# Editing a Minibinder Against an FHA Domain-Containing Protein

The target is an FHA domain-containing protein from an unclassified Acidobacteriota; the sequence shown may be one domain of it.

Target sequence: MMVECPQCGTADLLDEESFGGRSKLQVECTKCGHLYLARAAVPLEEPAGGAKKPKEIRHTGLTTVVEIRTRLPEGKKVALVVMKGPARGTVLPITKPEVILGRVDADLVIPDTQISGKHCTLEIRDTAAILRDLGSTNGIFVGAEQVKTARLEHLSEFRIGATTLMFTVTDAE

Starting binder, a minibinder: SNYNFAPPDMSDEERRKHYKENYEAILEFLEENGLKLALDIVKKYEPDSEDELDPMEVVRAIYEQSQ

Every structure and every binding outcome below was computed, not measured, and any of them may be mistaken.

## S1Q + N2K + Y45F + E57R

The first variant carried four edits to the starting design, the first incumbent: S1Q and N2K in the N-terminal loop, Y45F in a later loop, and E57R in helix 3. Together they were predicted to weaken binding, so the incumbent stayed. Positions 1 and 2 touched nothing on the target before or after. Y45 had packed on the target's M83 and M166 and hydrogen-bonded to its E157; F45 kept the packing but lost the hydrogen bond. E57 had formed a salt bridge with the target's R88, whereas R57 set positive charge beside positive charge. That repulsion may have contributed, but the edits were not separated.

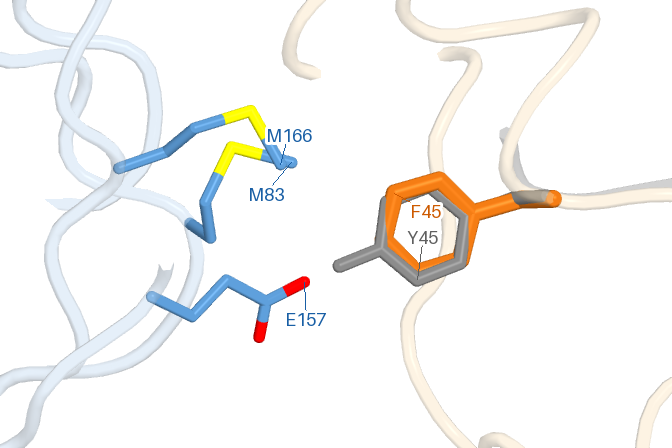
Close-up of Y45F near the target's M83, E157 and M166, with the old side chain in gray, the new one in orange and the target's residues in blue. Here and below, any dashes link polar atoms that lie close in one sampled model; the text follows the consensus of the predictions, so the two can differ.

## D40E

D40E, in helix 2, lengthened an acidic side chain by one carbon. Predicted binding was about unchanged, and the incumbent was kept. D40 had hydrogen-bonded to the target's H154 and packed on its L155. E40 did both and also packed on H154, while the binder's Y45 lost its packing on the target's M166. Charge and hydrogen bond both survived the swap, which probably explains the small effect.

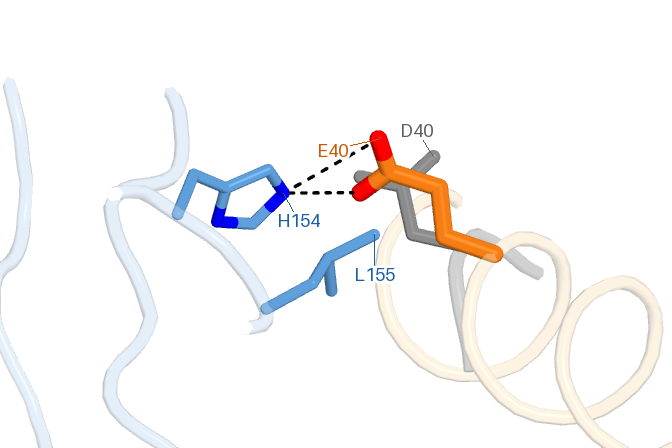
Close-up of D40E beside the target's H154 and L155.

## P55A

At position 55 in helix 3, P55A replaced a proline that had no contact with the target. This variant was predicted to strengthen binding and became the new incumbent, so A55 was carried forward. A55 itself only grazed the target's M83, and the larger changes lay nearby. The binder's D51 gained a salt bridge with the target's K84, and D54 packed on K84 too. In exchange, K44 lost its salt bridge with the target's E157, E57 lost its own with R88, and L53 left K84. The new D51–K84 charge pairing may have helped, but with gains and losses mixed, the contacts give only a partial explanation.

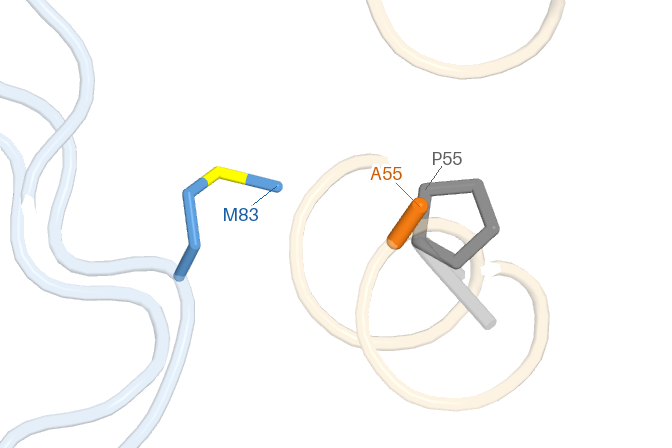
Close-up of P55A near the target's M83.

## D54W

D54W put a large aromatic ring in place of a small acid in helix 3. It was predicted to leave binding about the same, and the incumbent stayed. D54 had packed on the target's K84 and R88 and formed a salt bridge with R88. W54 kept the packing but, having no charge, lost the salt bridge. Elsewhere, the binder's I62 gained packing on the target's V91, and E57 lost its packing on R88. The broad surface of tryptophan may have made up for the missing charge.

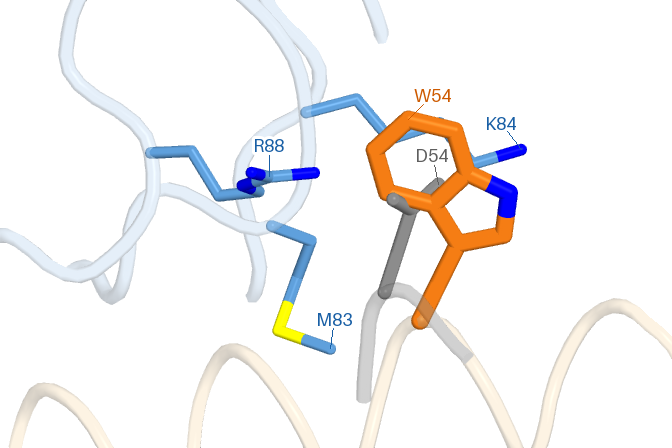
Close-up of D54W near the target's M83, K84 and R88.

## D40N + E57L + A61F + I62L

This variant joined D40N in helix 2 to E57L, A61F and I62L in helix 3. Binding was predicted to weaken greatly, and the incumbent was retained. In the incumbent, D40 hydrogen-bonded to the target's H154 and packed on L155, E57 packed on R88, A61 packed on G89, and I62 lightly touched V91. The variant's placement on the target could not be predicted with confidence, so its new contacts cannot be read. Two acids were lost and a small alanine became a bulky phenylalanine, but nothing here shows which edit did the harm.

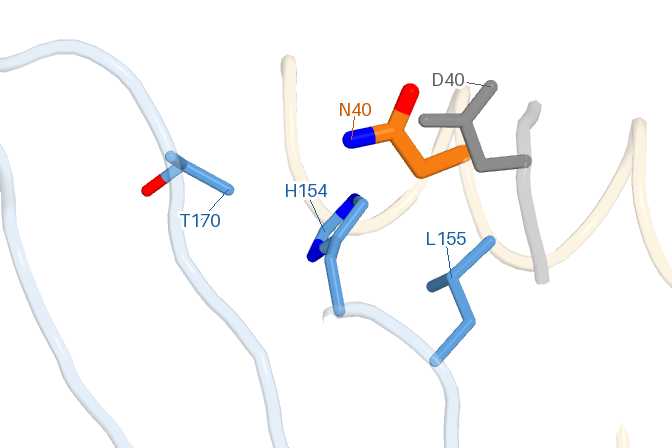
Close-up of D40N near the target's H154, L155 and T170.

## V58Y

V58Y enlarged a side chain in the middle of helix 3's contact surface. The variant was predicted to weaken binding by a large margin, and V58 stayed in the incumbent. V58 had packed on the target's M83 and R88. Y58 kept both and added V81, yet its neighbors suffered: the binder's Y45 lost M83, and D54 lost both its packing on R88 and its salt bridge with it. The extra bulk of tyrosine may have pushed these neighbors out of place.

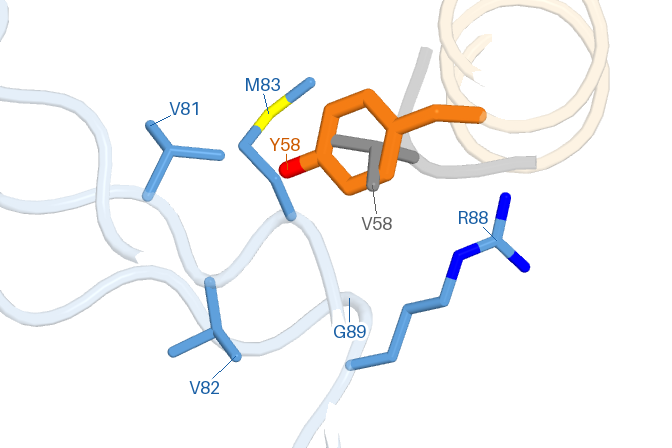
Close-up of V58Y near the target's V81, V82, M83, R88 and G89.

## D40E, with A55 in place

The same D40E edit was now tried on the incumbent carrying A55. This time it was predicted to strengthen binding, and E40 joined the incumbent. As before, the hydrogen bond to the target's H154 and the packing on L155 were kept. Elsewhere, the binder's I62 gained packing on the target's V91, R16 came near R88 with like charge, and D54 lost its packing on K84 and R88. The contacts at position 40 hardly changed, so they don't explain the gain. The lesson is that an edit's predicted value can depend on the background it enters.

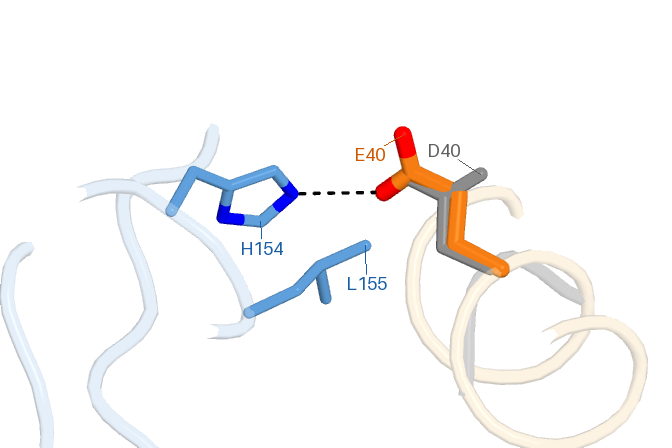
Close-up of D40E beside the target's H154 and L155, in the design carrying A55.

## V58E

V58E swapped a small apolar side chain in helix 3 for an acid. Its predicted effect was a large loss of binding, and the incumbent was unchanged. V58 had packed on the target's M83, R88 and G89. E58 held on to M83 and R88 and gained a salt bridge with R88, but lost G89. The binder's I41 also lost M83, and K44 lost its hydrogen bond to the backbone of L155. A charged group beside apolar M83 may have cost more than the new salt bridge returned.

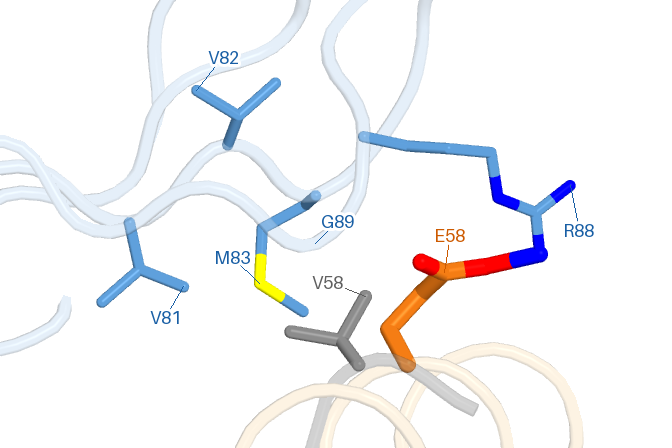
Close-up of V58E near the target's V81, V82, M83, R88 and G89.

## E40Y

E40Y exchanged the acid in helix 2 for a bulky aromatic. Binding was predicted to weaken, so E40 remained. E40's hydrogen bond to the target's H154 disappeared, while Y40 packed on H154, L155 and T170. The binder's L37 gained packing on the target's V81 and V91, and K44 gained a salt bridge with E157, but I41 lost M166. More contacts did not mean a better prediction; tyrosine's size may have disturbed the surrounding fit.

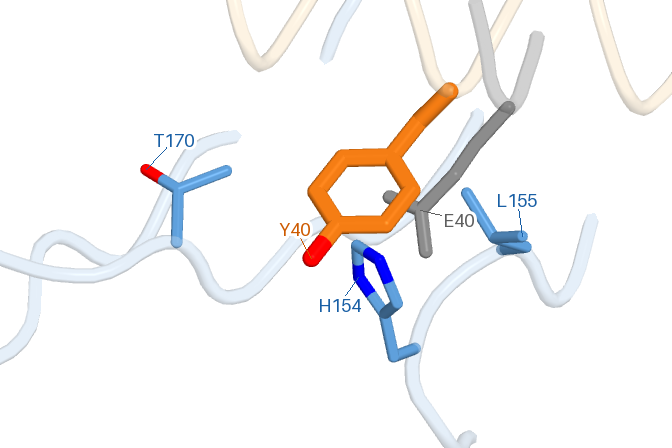
Close-up of E40Y near the target's H154, L155 and T170.

## E40D + E57R + V58I + I62V

Here E40D in helix 2 was combined with E57R, V58I and I62V in helix 3. The combination was predicted to weaken binding greatly, and none of it was carried forward. D40 kept the hydrogen bond to the target's H154 and the packing on L155. R57 placed like charge near R88, I58 kept M83 and R88 but lost G89, and V62 touched V81 and V91 only lightly. The binder's I41 also lost M83. Repulsion between R57 and R88 is one plausible cost, but no single edit can be blamed.

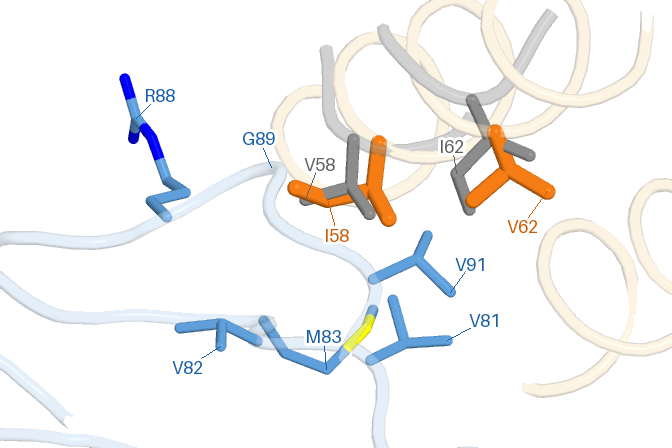
Close-up of V58I and I62V near the target's V81, V82, M83, R88, G89 and V91.

## E40I

E40I placed a branched apolar side chain at position 40 of helix 2. Predicted binding was about the same, and the incumbent kept E40. I40 gave up the hydrogen bond to the target's H154 and the packing on L155, keeping only packing on H154. Nearby, the binder's L37 moved from the target's T170 toward V81 and V91, and K44 gained packing on L155. Apolar contact may have offset the lost polar one, which suggests the hydrogen bond is not essential here.

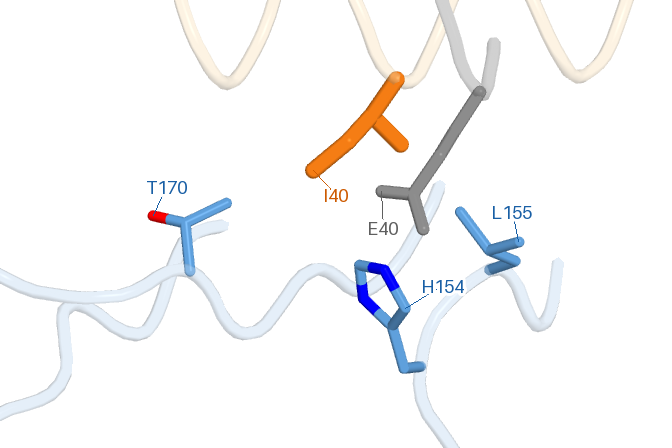
Close-up of E40I near the target's H154, L155 and T170.

## V58Q

V58Q introduced a polar, uncharged side chain into helix 3. It was predicted to weaken binding by a large margin, and V58 stayed. Q58 packed on the target's M83 and R88 and gained a hydrogen bond to the backbone of G89. Meanwhile the binder's I41 lost M83, and D54 lost its salt bridge with R88. Even without charge, a polar group may suit this largely apolar spot poorly.

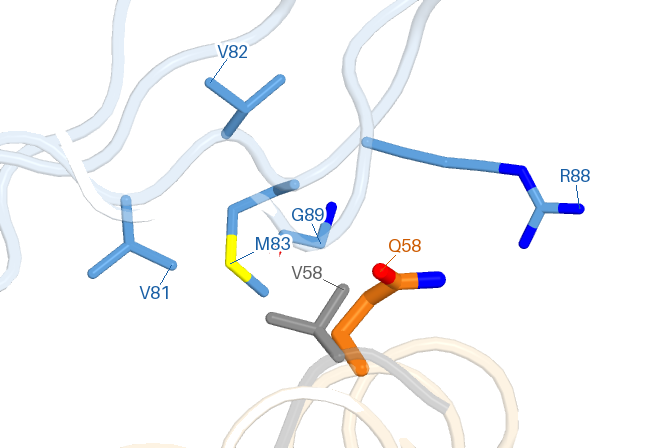
Close-up of V58Q near the target's V81, V82, M83, R88 and G89.

## K36N + L37Y + E40L + D54Y

Three of these edits, K36N, L37Y and E40L, sat in helix 2, and D54Y sat in helix 3. Together they were predicted to weaken binding greatly, and the incumbent stood. Position 36 had no lasting contact either way. Y37 left the target's T168 and T170 for A79, V81 and V91. L40 lost the hydrogen bond to H154 but packed on H154, L155 and T168. Y54 traded its salt bridge with R88 for packing on M83 and K84 and a hydrogen bond to M83's backbone. The binder's D51 also lost its salt bridge with K84. Lost charge pairing may have mattered, though the edits cannot be told apart.

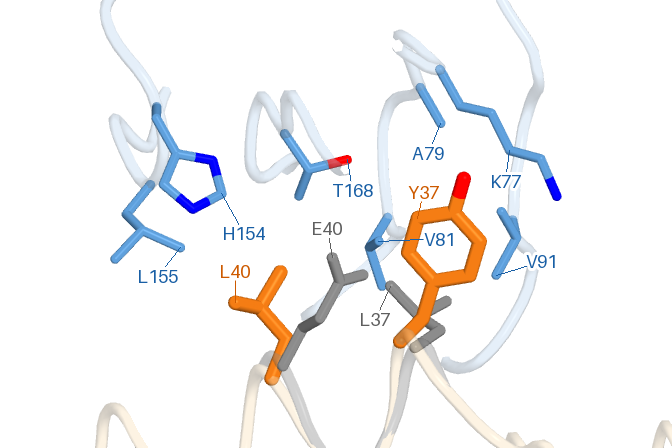
Close-up of L37Y and E40L near the target's K77, A79, V81, V91, H154, L155 and T168, with the old binder laid onto the new pose.

## D9G + H18F + L35A + E46P

This variant changed D9G, L35A and E46P in loops and H18F in helix 1. It was predicted to strengthen binding, and all four edits entered the incumbent. None of these positions touched the target before or after. Elsewhere, the binder's K44 regained a salt bridge with the target's E157 but lost packing on E157 and M166, while D51 packed on K84 and D54 on R88. The edits may act through the binder's own fold, but the contacts cannot show that, nor which edit mattered.

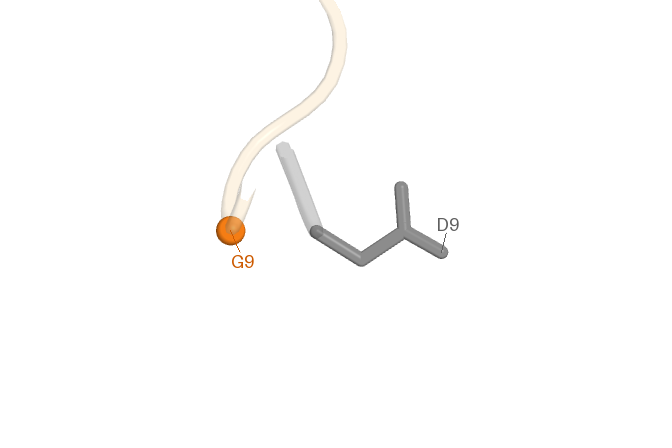
Close-up of D9G, with the old binder laid onto the new pose and no target residue close enough to be drawn.

## V58K

V58K put a long, positively charged side chain in helix 3. Binding was predicted to weaken greatly, and V58 was retained. V58 had packed on the target's M83 and R88. With K58, the model could not settle the binder on the target reliably, so no new contacts can be described. Positive charge close to R88 is a likely problem.

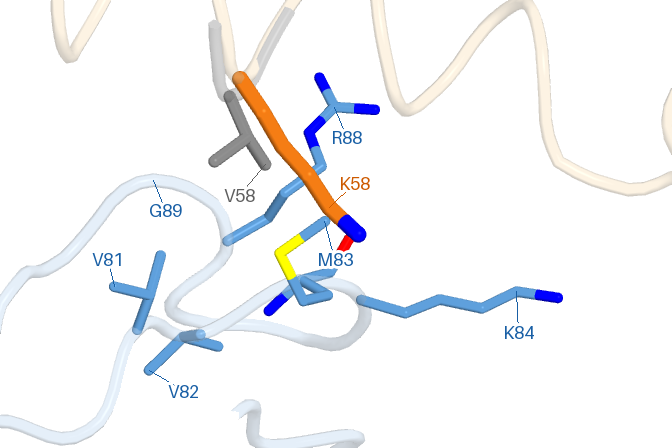
Close-up of V58K near the target's V81, V82, M83, K84, R88 and G89, with the variant laid onto the earlier design's pose.

## L37H

L37H replaced an apolar side chain in helix 2 with a polar ring. The variant was predicted to weaken binding by a large margin, and the incumbent kept L37. L37 had packed on the target's T168 and T170. No trustworthy placement emerged for the variant, so H37's contacts are unknown. Losing leucine's apolar surface probably mattered.

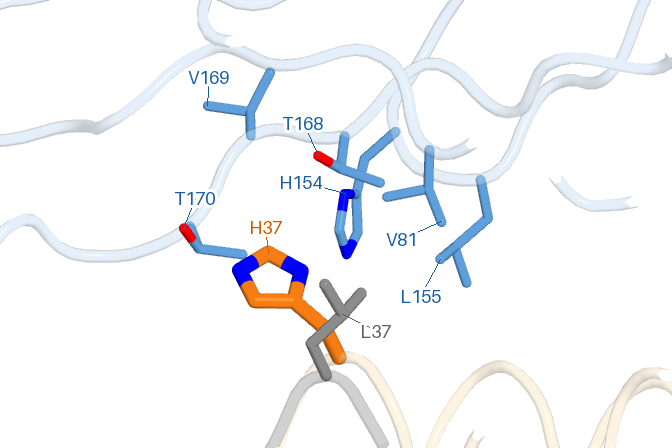
Close-up of L37H near the target's V81, H154, L155, T168, V169 and T170, with the variant laid onto the earlier design's pose.

## D54H

D54H removed the acid at position 54 of helix 3. A large loss of binding was predicted, and D54 stayed. D54 had packed on the target's R88 and formed a salt bridge with it; H54 made only slight contact with M83, K84 and R88. The binder's E57 picked up a salt bridge with R88, but that did not rescue the prediction. Histidine may have supplied neither aspartate's negative charge nor the broad packing seen with tryptophan.

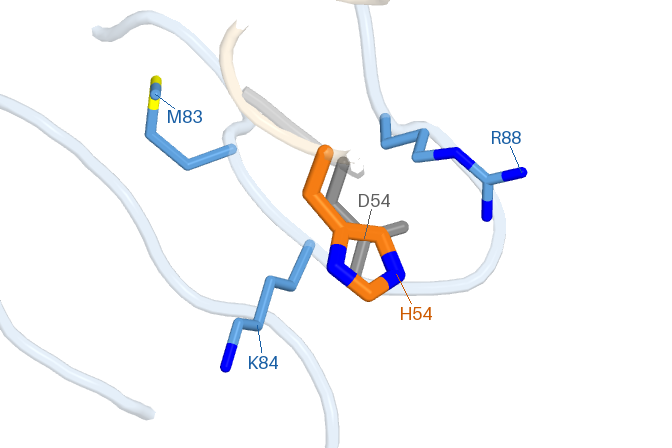
Close-up of D54H near the target's M83, K84 and R88.

## Y45H

Y45H put a smaller, polar ring in the loop after helix 2. Predicted binding was about the same, so the incumbent kept Y45. H45 preserved the hydrogen bond to the target's E157 but lost the packing on M83. The binder's K44 gained packing on the target's L155, E157 and M166 while losing its salt bridge with E157. Keeping a polar ring near E157 may explain why so little changed.

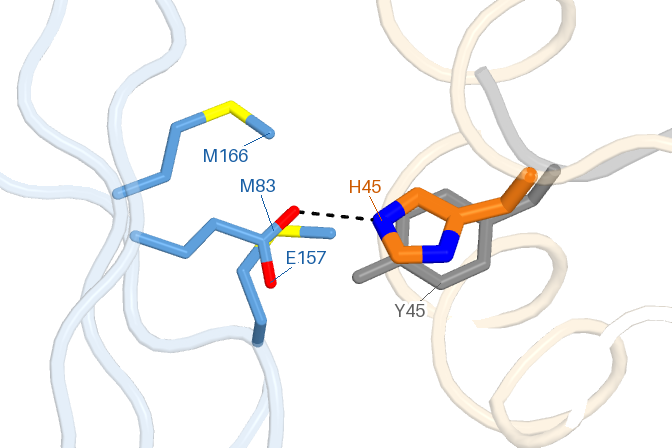
Close-up of Y45H near the target's M83, E157 and M166.

## The final design

The overall best was the incumbent carrying D9G, H18F, L35A, D40E, E46P and P55A. It was predicted to bind far more strongly than the starting design, with a confidently modelled interface.

Final binder: SNYNFAPPGMSDEERRKFYKENYEAILEFLEENGAKLALEIVKKYPPDSEDELDAMEVVRAIYEQSQ

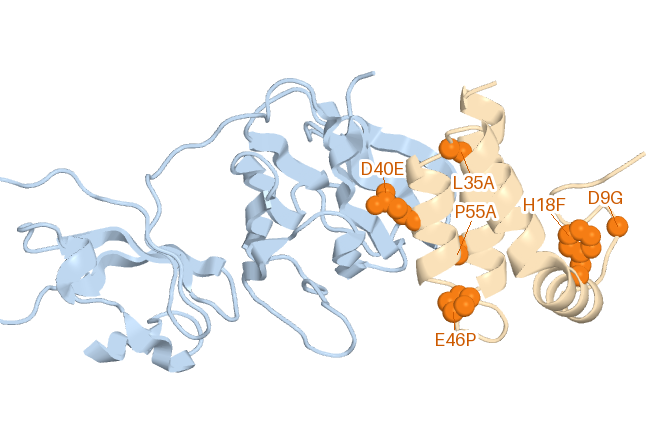
The whole final complex, with the target in pale blue, the binder in pale orange and the side chains that differ from the start as orange spheres.

## What this target wants from a binder

The predictions favor a small apolar side chain at position 58, against the target's M83 and R88. Valine outranked tyrosine, glutamate, glutamine and lysine, each tested alone; isoleucine failed only in a combination, so it remains uncertain. Added contacts, even a salt bridge, did not rescue this position.

Position 37 favors apolar leucine against T168 and T170. Position 40 is more forgiving: glutamate was best in the later background, isoleucine was equal to it, and tyrosine was worse. At position 54, an acid facing R88 is favored over histidine, though tryptophan matched it in an earlier background. Position 45 accepts tyrosine or histidine, both able to hydrogen-bond to E157.

In the final model, K36 pairs with D171, K44 with E157 and D51 with K84, while I41 packs on M83 and M166. These look worth keeping, but no edit tested them alone. Positive charge facing R88 is best avoided, although arginine at position 57 was only ever tried alongside other edits. Finally, positions away from the interface deserve attention, since edits there accompanied predicted gains that contacts alone could not explain.